# Shaping a helical minibinder against a four-helix bundle protein

The chemical problem at this site was a helical surface where greasy patches of isoleucine, alanine and methionine lay among long, charged lysines and arginines. A partner had to cover the hydrocarbon while leaving those charges in water or suitably paired. The target was a four-helix bundle protein from the Bacteroidota/Chlorobiota group, possibly one domain of a larger chain.

Target sequence: MDKYEMQKRLMNLVIAVIRLTKGFPISQESKVIAYQIIKSATSTAANYRAACRAKSARDFIAKMGIVEEEADETELWLELVKAINLAREEEVGPLLKEVSEIIAITVASIKTSRKTLR

Starting binder: GESSSSEAFEDLLDAAEELIAARARLDELNSEEEDEDDGDDEDFIEEYAEAARAYAEAQEEFEKDFEEWFSSN

The predicted pose of the binder on its target:
């Protein structure tokens, strides 16, 4: 996966997350969850973009650690959306799958970069 | 009715894109600051302050656009 394709996937995730939250019922928990999931998805995209500009393997690994953390948080909020039925399974399931794949790619990227720290 | 909700959605997407760019710029400068050891500290400080202000403004715009989008449902 090249870095420009990954940046595009993350922007598409942000768009999809915002669209998902548009369907939430009007409630305080909906507002809190919508804000948090949009923020964490946006932060995932931002930190990945920053990681692509890293000046060293150590810097890249540090920034990708933040990507992993923010993607984990995005997954948590999506699981909550599913658990309290804020959106249909058909809408949440694909996003959960995409975030899980992003986390796996991030972990693999960190492993590869650690091999270059010698 | 629904056209203003669609406009708020697009505004929120634009704010997210601006926030991503502003954060990435600030993170880039943080990396440069660690590597720099010459005498151009005044120029770096000014550039960093501008990037930090731009990031803060992008955060405010994002929060404003989120509130507007959410309240238009």

All structures and affinity changes here came from computation, and none was measured. A script chose substitutions in the two-helix binder, and each round was compared with the template, meaning the best design up to that point.

## Round 1: Phe70 to Trp

Phe70, on the binder's second helix, lay against target Ser30 and Lys31. Swapping it for Trp was expected to reduce affinity. The variant had no reliable binding pose, so the larger ring's contacts were unknown.

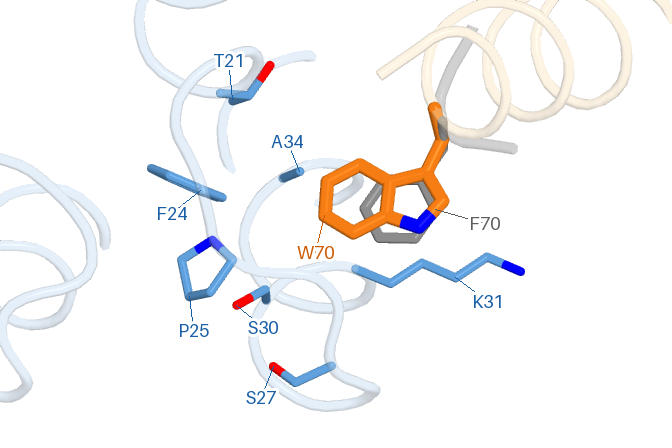
Phe70 to Trp near target Phe24, Ser30 and Lys31, with the old side chain gray, the new one orange and target residues blue. Dashes in these pictures mark polar contacts in a single prediction; the text counts only contacts that most of the models share.

## Round 2: Glu33 to Tyr and Glu50 to Ala

Neither Glu33, on the first helix, nor Glu50, on the second, touched the target steadily. Together, Tyr and Ala there were expected to reduce affinity. The pose became uncertain, and the contacts offered no explanation.

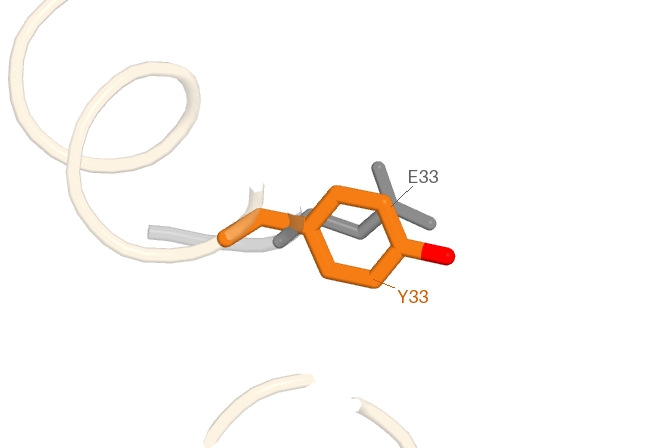
Glu33 to Tyr, with no target residue close enough to draw.

## Round 3: Trp69 to Tyr

Tyr replaced the second helix's Trp69, which rested on target Thr21 and Lys22. Lower affinity was expected, and no dependable pose emerged. The smaller ring may have covered that patch less well.

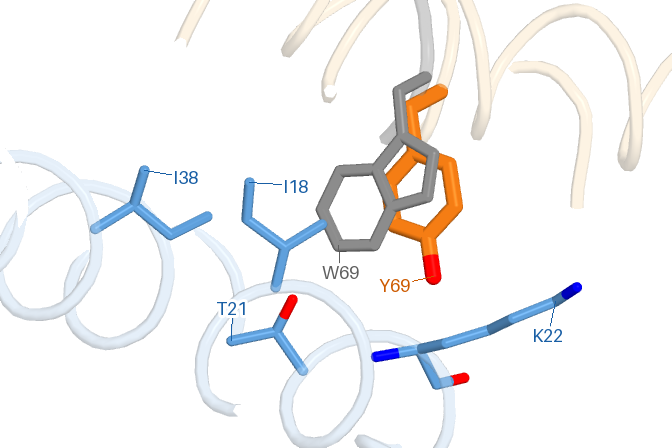
Trp69 to Tyr beside target Ile18, Thr21 and Lys22.

## Round 4: Glu32 to Pro and Phe70 to Tyr

Glu32, late in the first helix, grazed target Lys55, while Phe70 met target Ser30 and Lys31. The paired substitutions were expected to reduce affinity and left the pose unresolved. Proline can disrupt a helix, but its effect could not be separated from the tyrosine's.

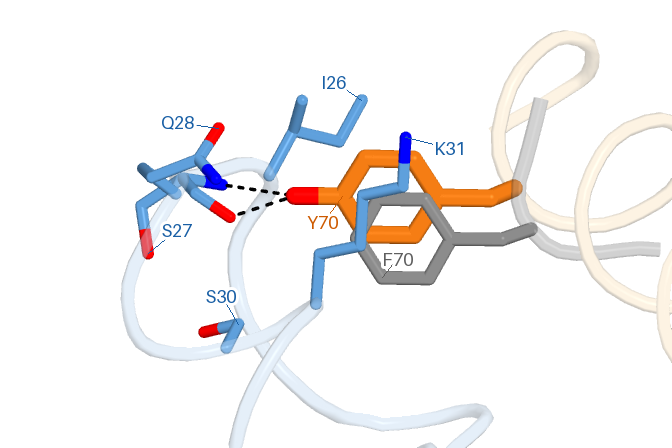
Phe70 to Tyr near target Ile26, Ser30 and Lys31.

## Round 5: Phe62 to Arg

Phe62, on the second helix, packed against target Tyr35 and Ile38. With Arg there, affinity was expected to fall, and the binder could not be placed reliably. A charge was probably a poor replacement for a ring on this hydrophobic patch.

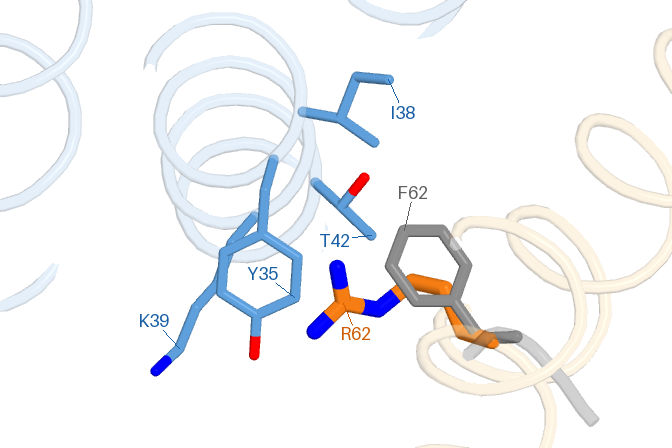
Phe62 to Arg beside target Tyr35, Ile38 and Lys39.

## Round 6: Glu32 to Ile

Glu32, which only brushed target Lys55, became Ile. This was expected to reduce affinity. No trustworthy pose resulted, though losing an acid near a lysine was one possible cause.

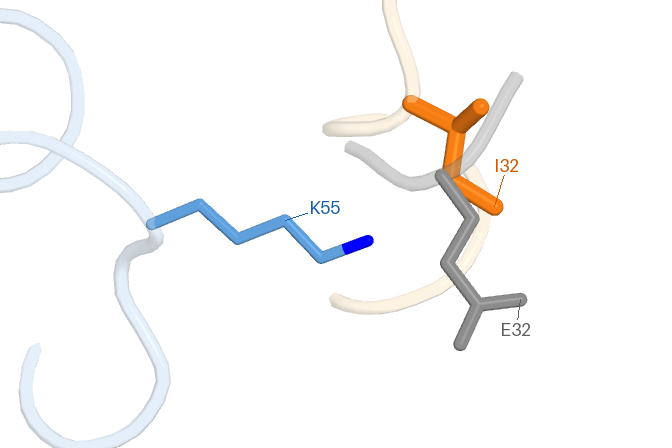
Glu32 to Ile near target Lys55, overlaid on the template's pose.

## Round 7: Ala16 to Met

Met took the place of Ala16, a first-helix residue in light contact with target Val14 and Thr42. Affinity was expected to drop. The pose was uncertain, perhaps because the longer side chain lacked room between the helices.

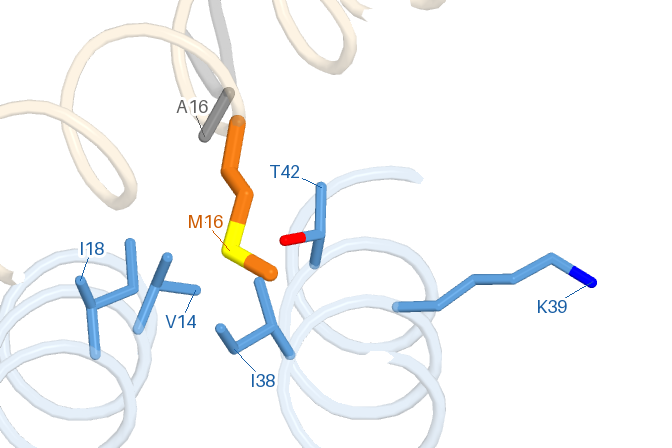
Ala16 to Met near target Val14, Ile38 and Thr42, overlaid on the template's pose.

## Round 8: Glu28 to Gly and Phe70 to Leu

Glu28, on the first helix, formed a salt bridge with target Arg53, and Phe70 lay on target Ser30 and Lys31. Changing them to Gly and Leu was expected to reduce affinity. The variant lacked a settled pose, and losing either the charge pair or the ring could have been responsible.

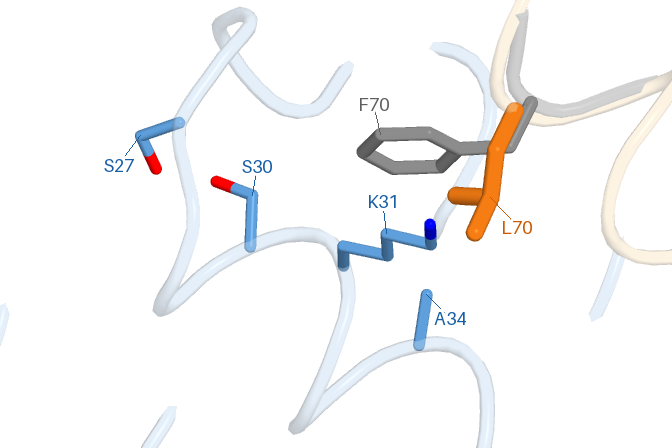
Phe70 to Leu near target Ser30, Lys31 and Ala34, overlaid on the template's pose.

## Round 9: Ser31 to Asn and Glu67 to Asp

Ser31, on the first helix, touched target Lys55 and hydrogen-bonded to target Asp59. Glu67, on the second, paired with target Lys31. Asn and Asp in their places were expected to reduce affinity, and gave no credible pose. Both substitutions altered the reach of a polar group, so either might have mattered.

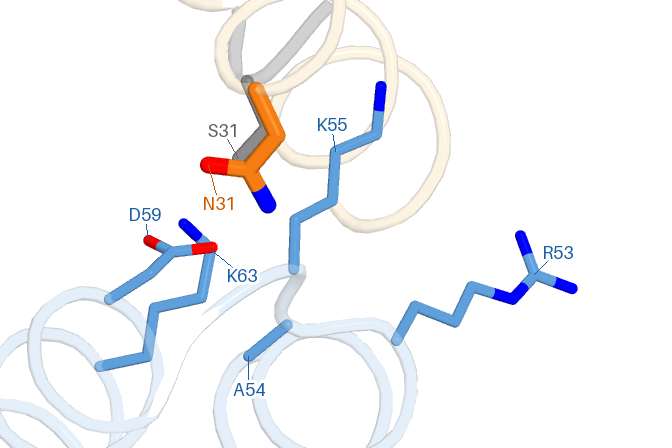
Ser31 to Asn near target Lys55, Asp59 and Lys63, overlaid on the template's pose.

## Round 10: Leu13 to Val

Leu13, on the first helix, packed against target Ile15 and Ile18. Shortening it to Val was expected to enhance affinity greatly, and this variant became the template.

Val13 kept only the Ile15 contact. Elsewhere, binder Ser5 gained a hydrogen bond to target Lys22, and binder Glu32 gained a backbone hydrogen bond to target Asp59 and packing on target Ala62. Binder Trp69 stopped packing on target Thr21. Changes at both ends of the first helix suggested that the smaller side chain let it seat better.

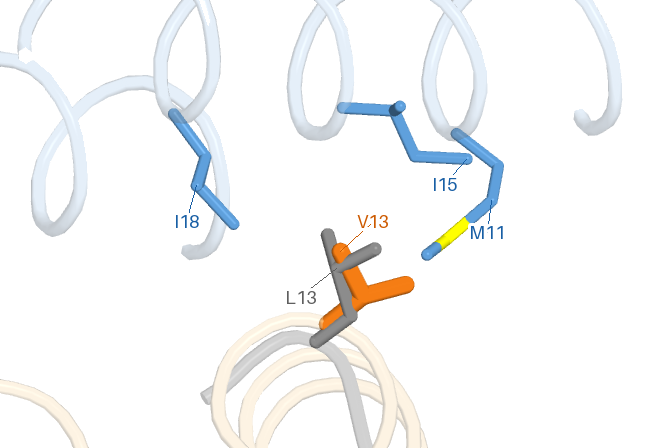
Leu13 to Val beside target Met11, Ile15 and Ile18.

## Round 11: Phe70 to Trp and Asn73 to Arg

In this template, Phe70 touched target Ile26, Ser30, Lys31 and Ala34. Asn73, in the binder's terminal loop, lay on target Lys22 and hydrogen-bonded to the backbone of target Thr21 and Lys22. The two substitutions were expected to enhance affinity, and both were carried forward.

Trp70 traded Ile26 for target Phe24, while Arg73 added hydrogen bonds, including one to the Phe24 backbone. Binder Ile20 also reached target Arg49. The larger side chains plausibly engaged the target's loop more fully. Neither could take sole credit, since Trp70 had been tried alone only on the starting design, where it fared worse.

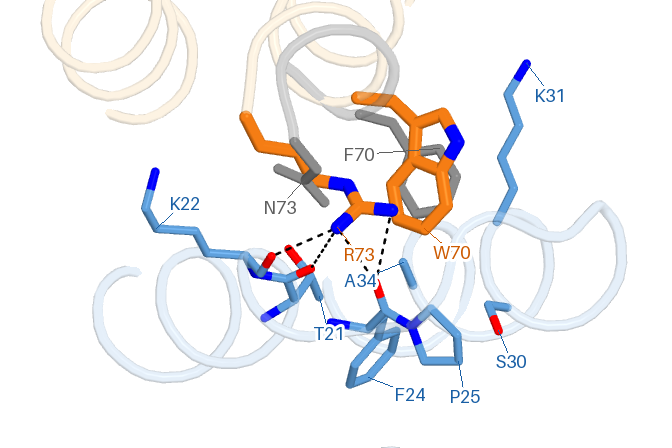
Phe70 to Trp and Asn73 to Arg near target Lys22, Phe24 and Lys31.

## Round 12: Phe9 to Asp

Phe9, early in the first helix, covered target Ile18 and Arg19. A large loss of affinity was expected with Asp there. Asp9 formed a salt bridge with target Lys22 but left both original partners. An exposed charge pair apparently could not repay the lost hydrophobic packing.

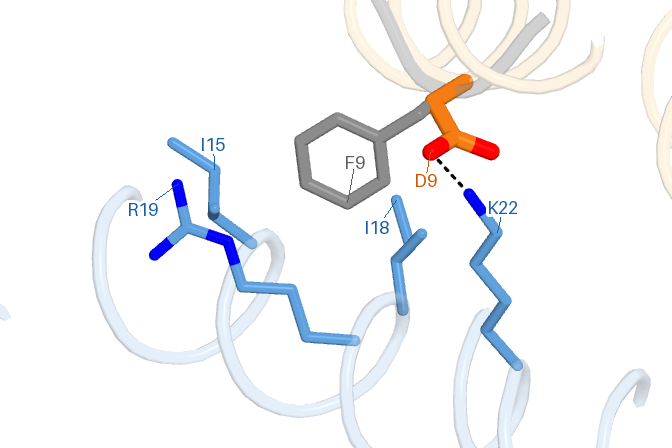
Phe9 to Asp near target Ile18, Arg19 and Lys22.

## Round 13: Ala24 to Ser

Ala24, on the first helix, touched target Arg49. Ser was expected to leave affinity about the same, so the template stayed. Ser24 hydrogen-bonded to target Arg53 instead of packing on Arg49, which seemed a roughly even exchange.

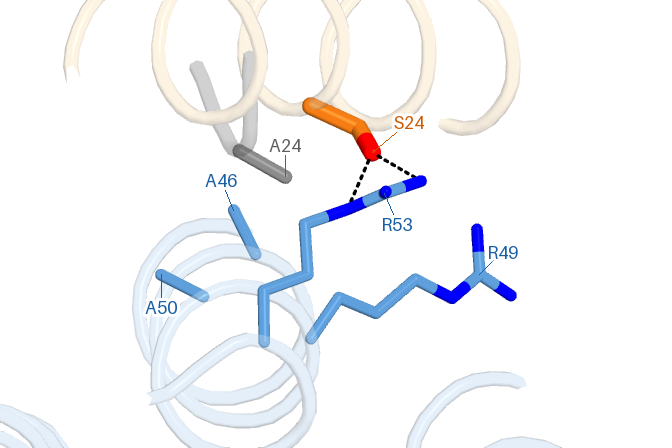
Ala24 to Ser beside target Arg49, Ala50 and Arg53.

## Round 14: Ile20 to Val

Ile20, midway along the first helix, sat against target Thr42, Ala45, Ala46 and Arg49. Trimming it to Val was expected to reduce affinity. Val20 no longer reached Thr42, suggesting that isoleucine's extra carbon helped fill this shallow surface.

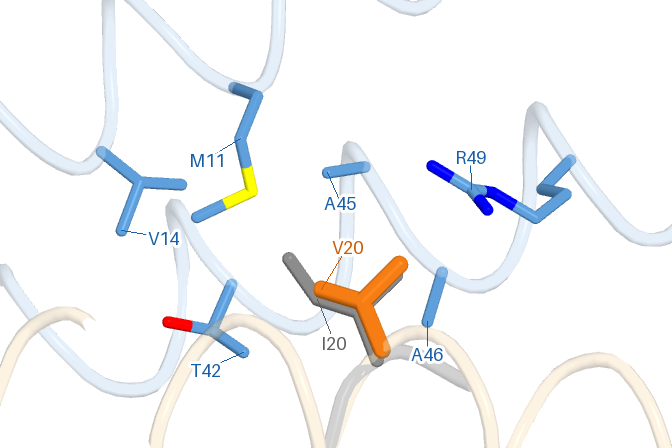
Ile20 to Val near target Thr42, Ala45, Ala46 and Arg49.

## Round 15: Asn30 to Leu and Phe66 to Leu

Asn30, on the first helix, skimmed target Lys63. Phe66, on the second, spanned target Lys31, Ala34, Tyr35 and Ile38. With Leu at both positions, affinity was expected to fall sharply. Leu30 made no steady contact, and Leu66 shifted toward target Lys39, leaving Lys31 and Ala34. Either change could have contributed.

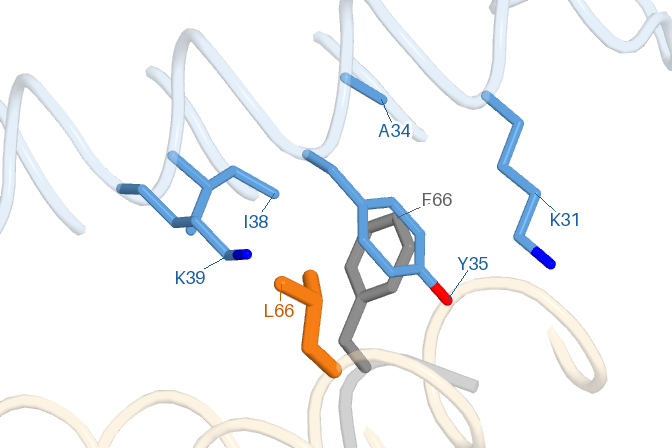
Phe66 to Leu, from the paired variant, near target Ala34, Tyr35 and Ile38.

## Round 16: Phe66 to Leu

Here only Phe66 changed, from the same seat on target Lys31, Ala34, Tyr35 and Ile38. Leu was expected to reduce affinity, though less than the previous pair. It again left Lys31 and Ala34 for Lys39, so the flat ring probably spanned this patch better. The gap between the two rounds implied that Leu30 had added its own cost.

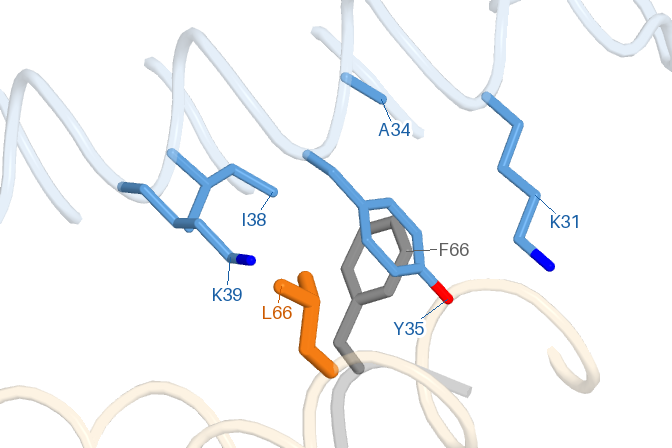
Phe66 to Leu alone, near target Lys31, Tyr35 and Lys39.

## Round 17: Glu17 to Leu

Glu17, on the first helix, lay against target Met11. Leu was expected to reduce affinity substantially. Leu17 still touched Met11, so the local contact did not explain the result. More distant contacts disappeared, including binder Ser5 with target Lys22 and binder Ile20 with target Arg49, perhaps reflecting a shifted helix.

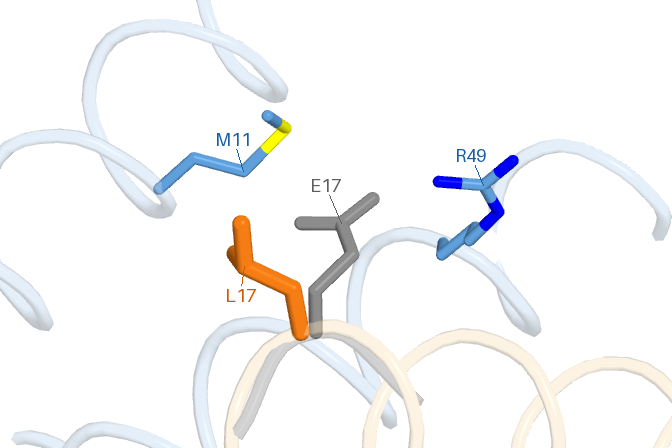
Glu17 to Leu near target Met11 and Arg49.

## Round 18: Ala24 to Val

Ala24, still resting on target Arg49, became Val. The substitution was expected to enhance affinity and joined the template. Val24 packed on both Arg49 and target Arg53, and binder Asp27 reached target Ala50, although some contacts elsewhere were lost. Arginine stems offer hydrocarbon surface, which Val probably covered better than Ala or Ser.

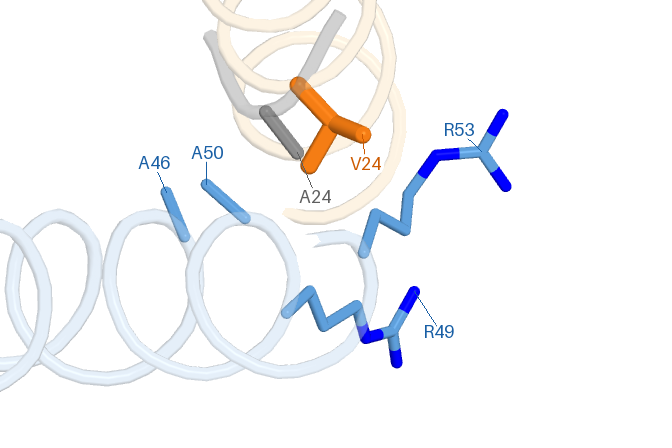
Ala24 to Val beside target Arg49, Ala50 and Arg53.

## Round 19: Arg25 to Tyr

Arg25, on the first helix, had no lasting target contact. With Tyr there, essentially unchanged affinity was expected, and the template was kept. Tyr25 made no steady contact either, consistent with a position outside the interface.

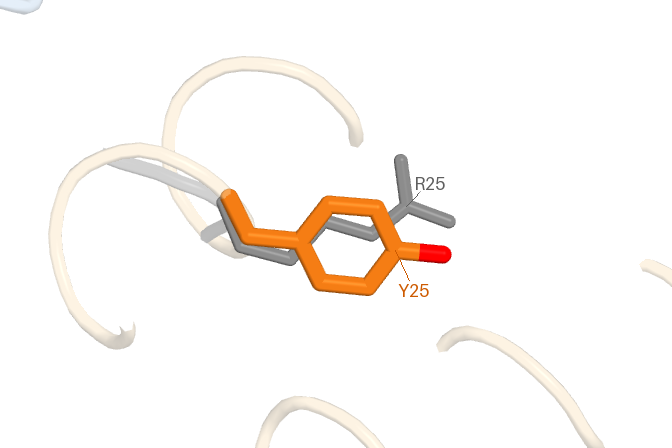
Arg25 to Tyr, with no target residue close enough to draw.

## The final design

The best design was the round 18 template, carrying Leu13 to Val, Ala24 to Val, Phe70 to Trp and Asn73 to Arg. It had a confidently modelled interface and was expected to bind far more tightly than the starting binder.

Final binder: GESSSSEAFEDLVDAAEELIAARVRLDELNSEEEDEDDGDDEDFIEEYAEAARAYAEAQEEFEKDFEEWWSSR

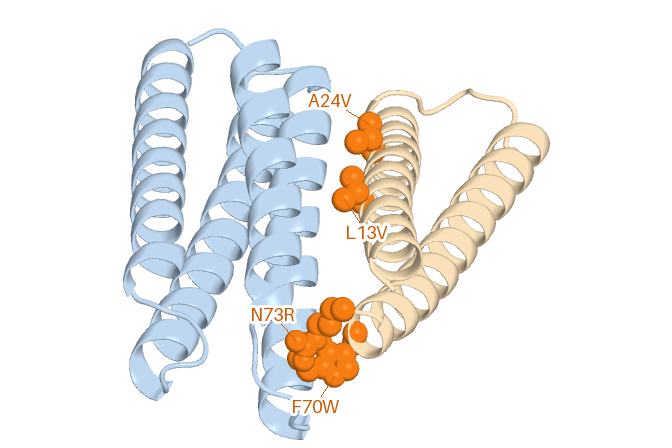
The final complex, with the target pale blue, the binder pale orange and side chains that differ from the start as orange spheres.

## What this target wanted from a binder

Along the binder's first helix, the predictions favored hydrophobic side chains sized to each spot: Phe9 over target Ile18 and Arg19, compact Val13 against target Ile15, Ile20 reaching target Thr42, and Val24 on target Arg49 and Arg53. On the second helix they favored aromatics, with Phe62 and Phe66 around target Tyr35 and Ile38, and Trp69 by target Thr21 and Lys22. Trp70 and Arg73 were favored as a pair near target Phe24.

Binder Glu17 was preferred over Leu. Binder Glu28 and Glu67 kept salt bridges to target Arg53 and Lys31, though neither was tested alone.

The predictions argued against putting charges at binder positions 9 and 62, shrinking Ile20, Phe66 or Trp69, or enlarging Ala16. The lessons for positions 16, 62 and 69 were the least secure, because those variants had no reliable pose.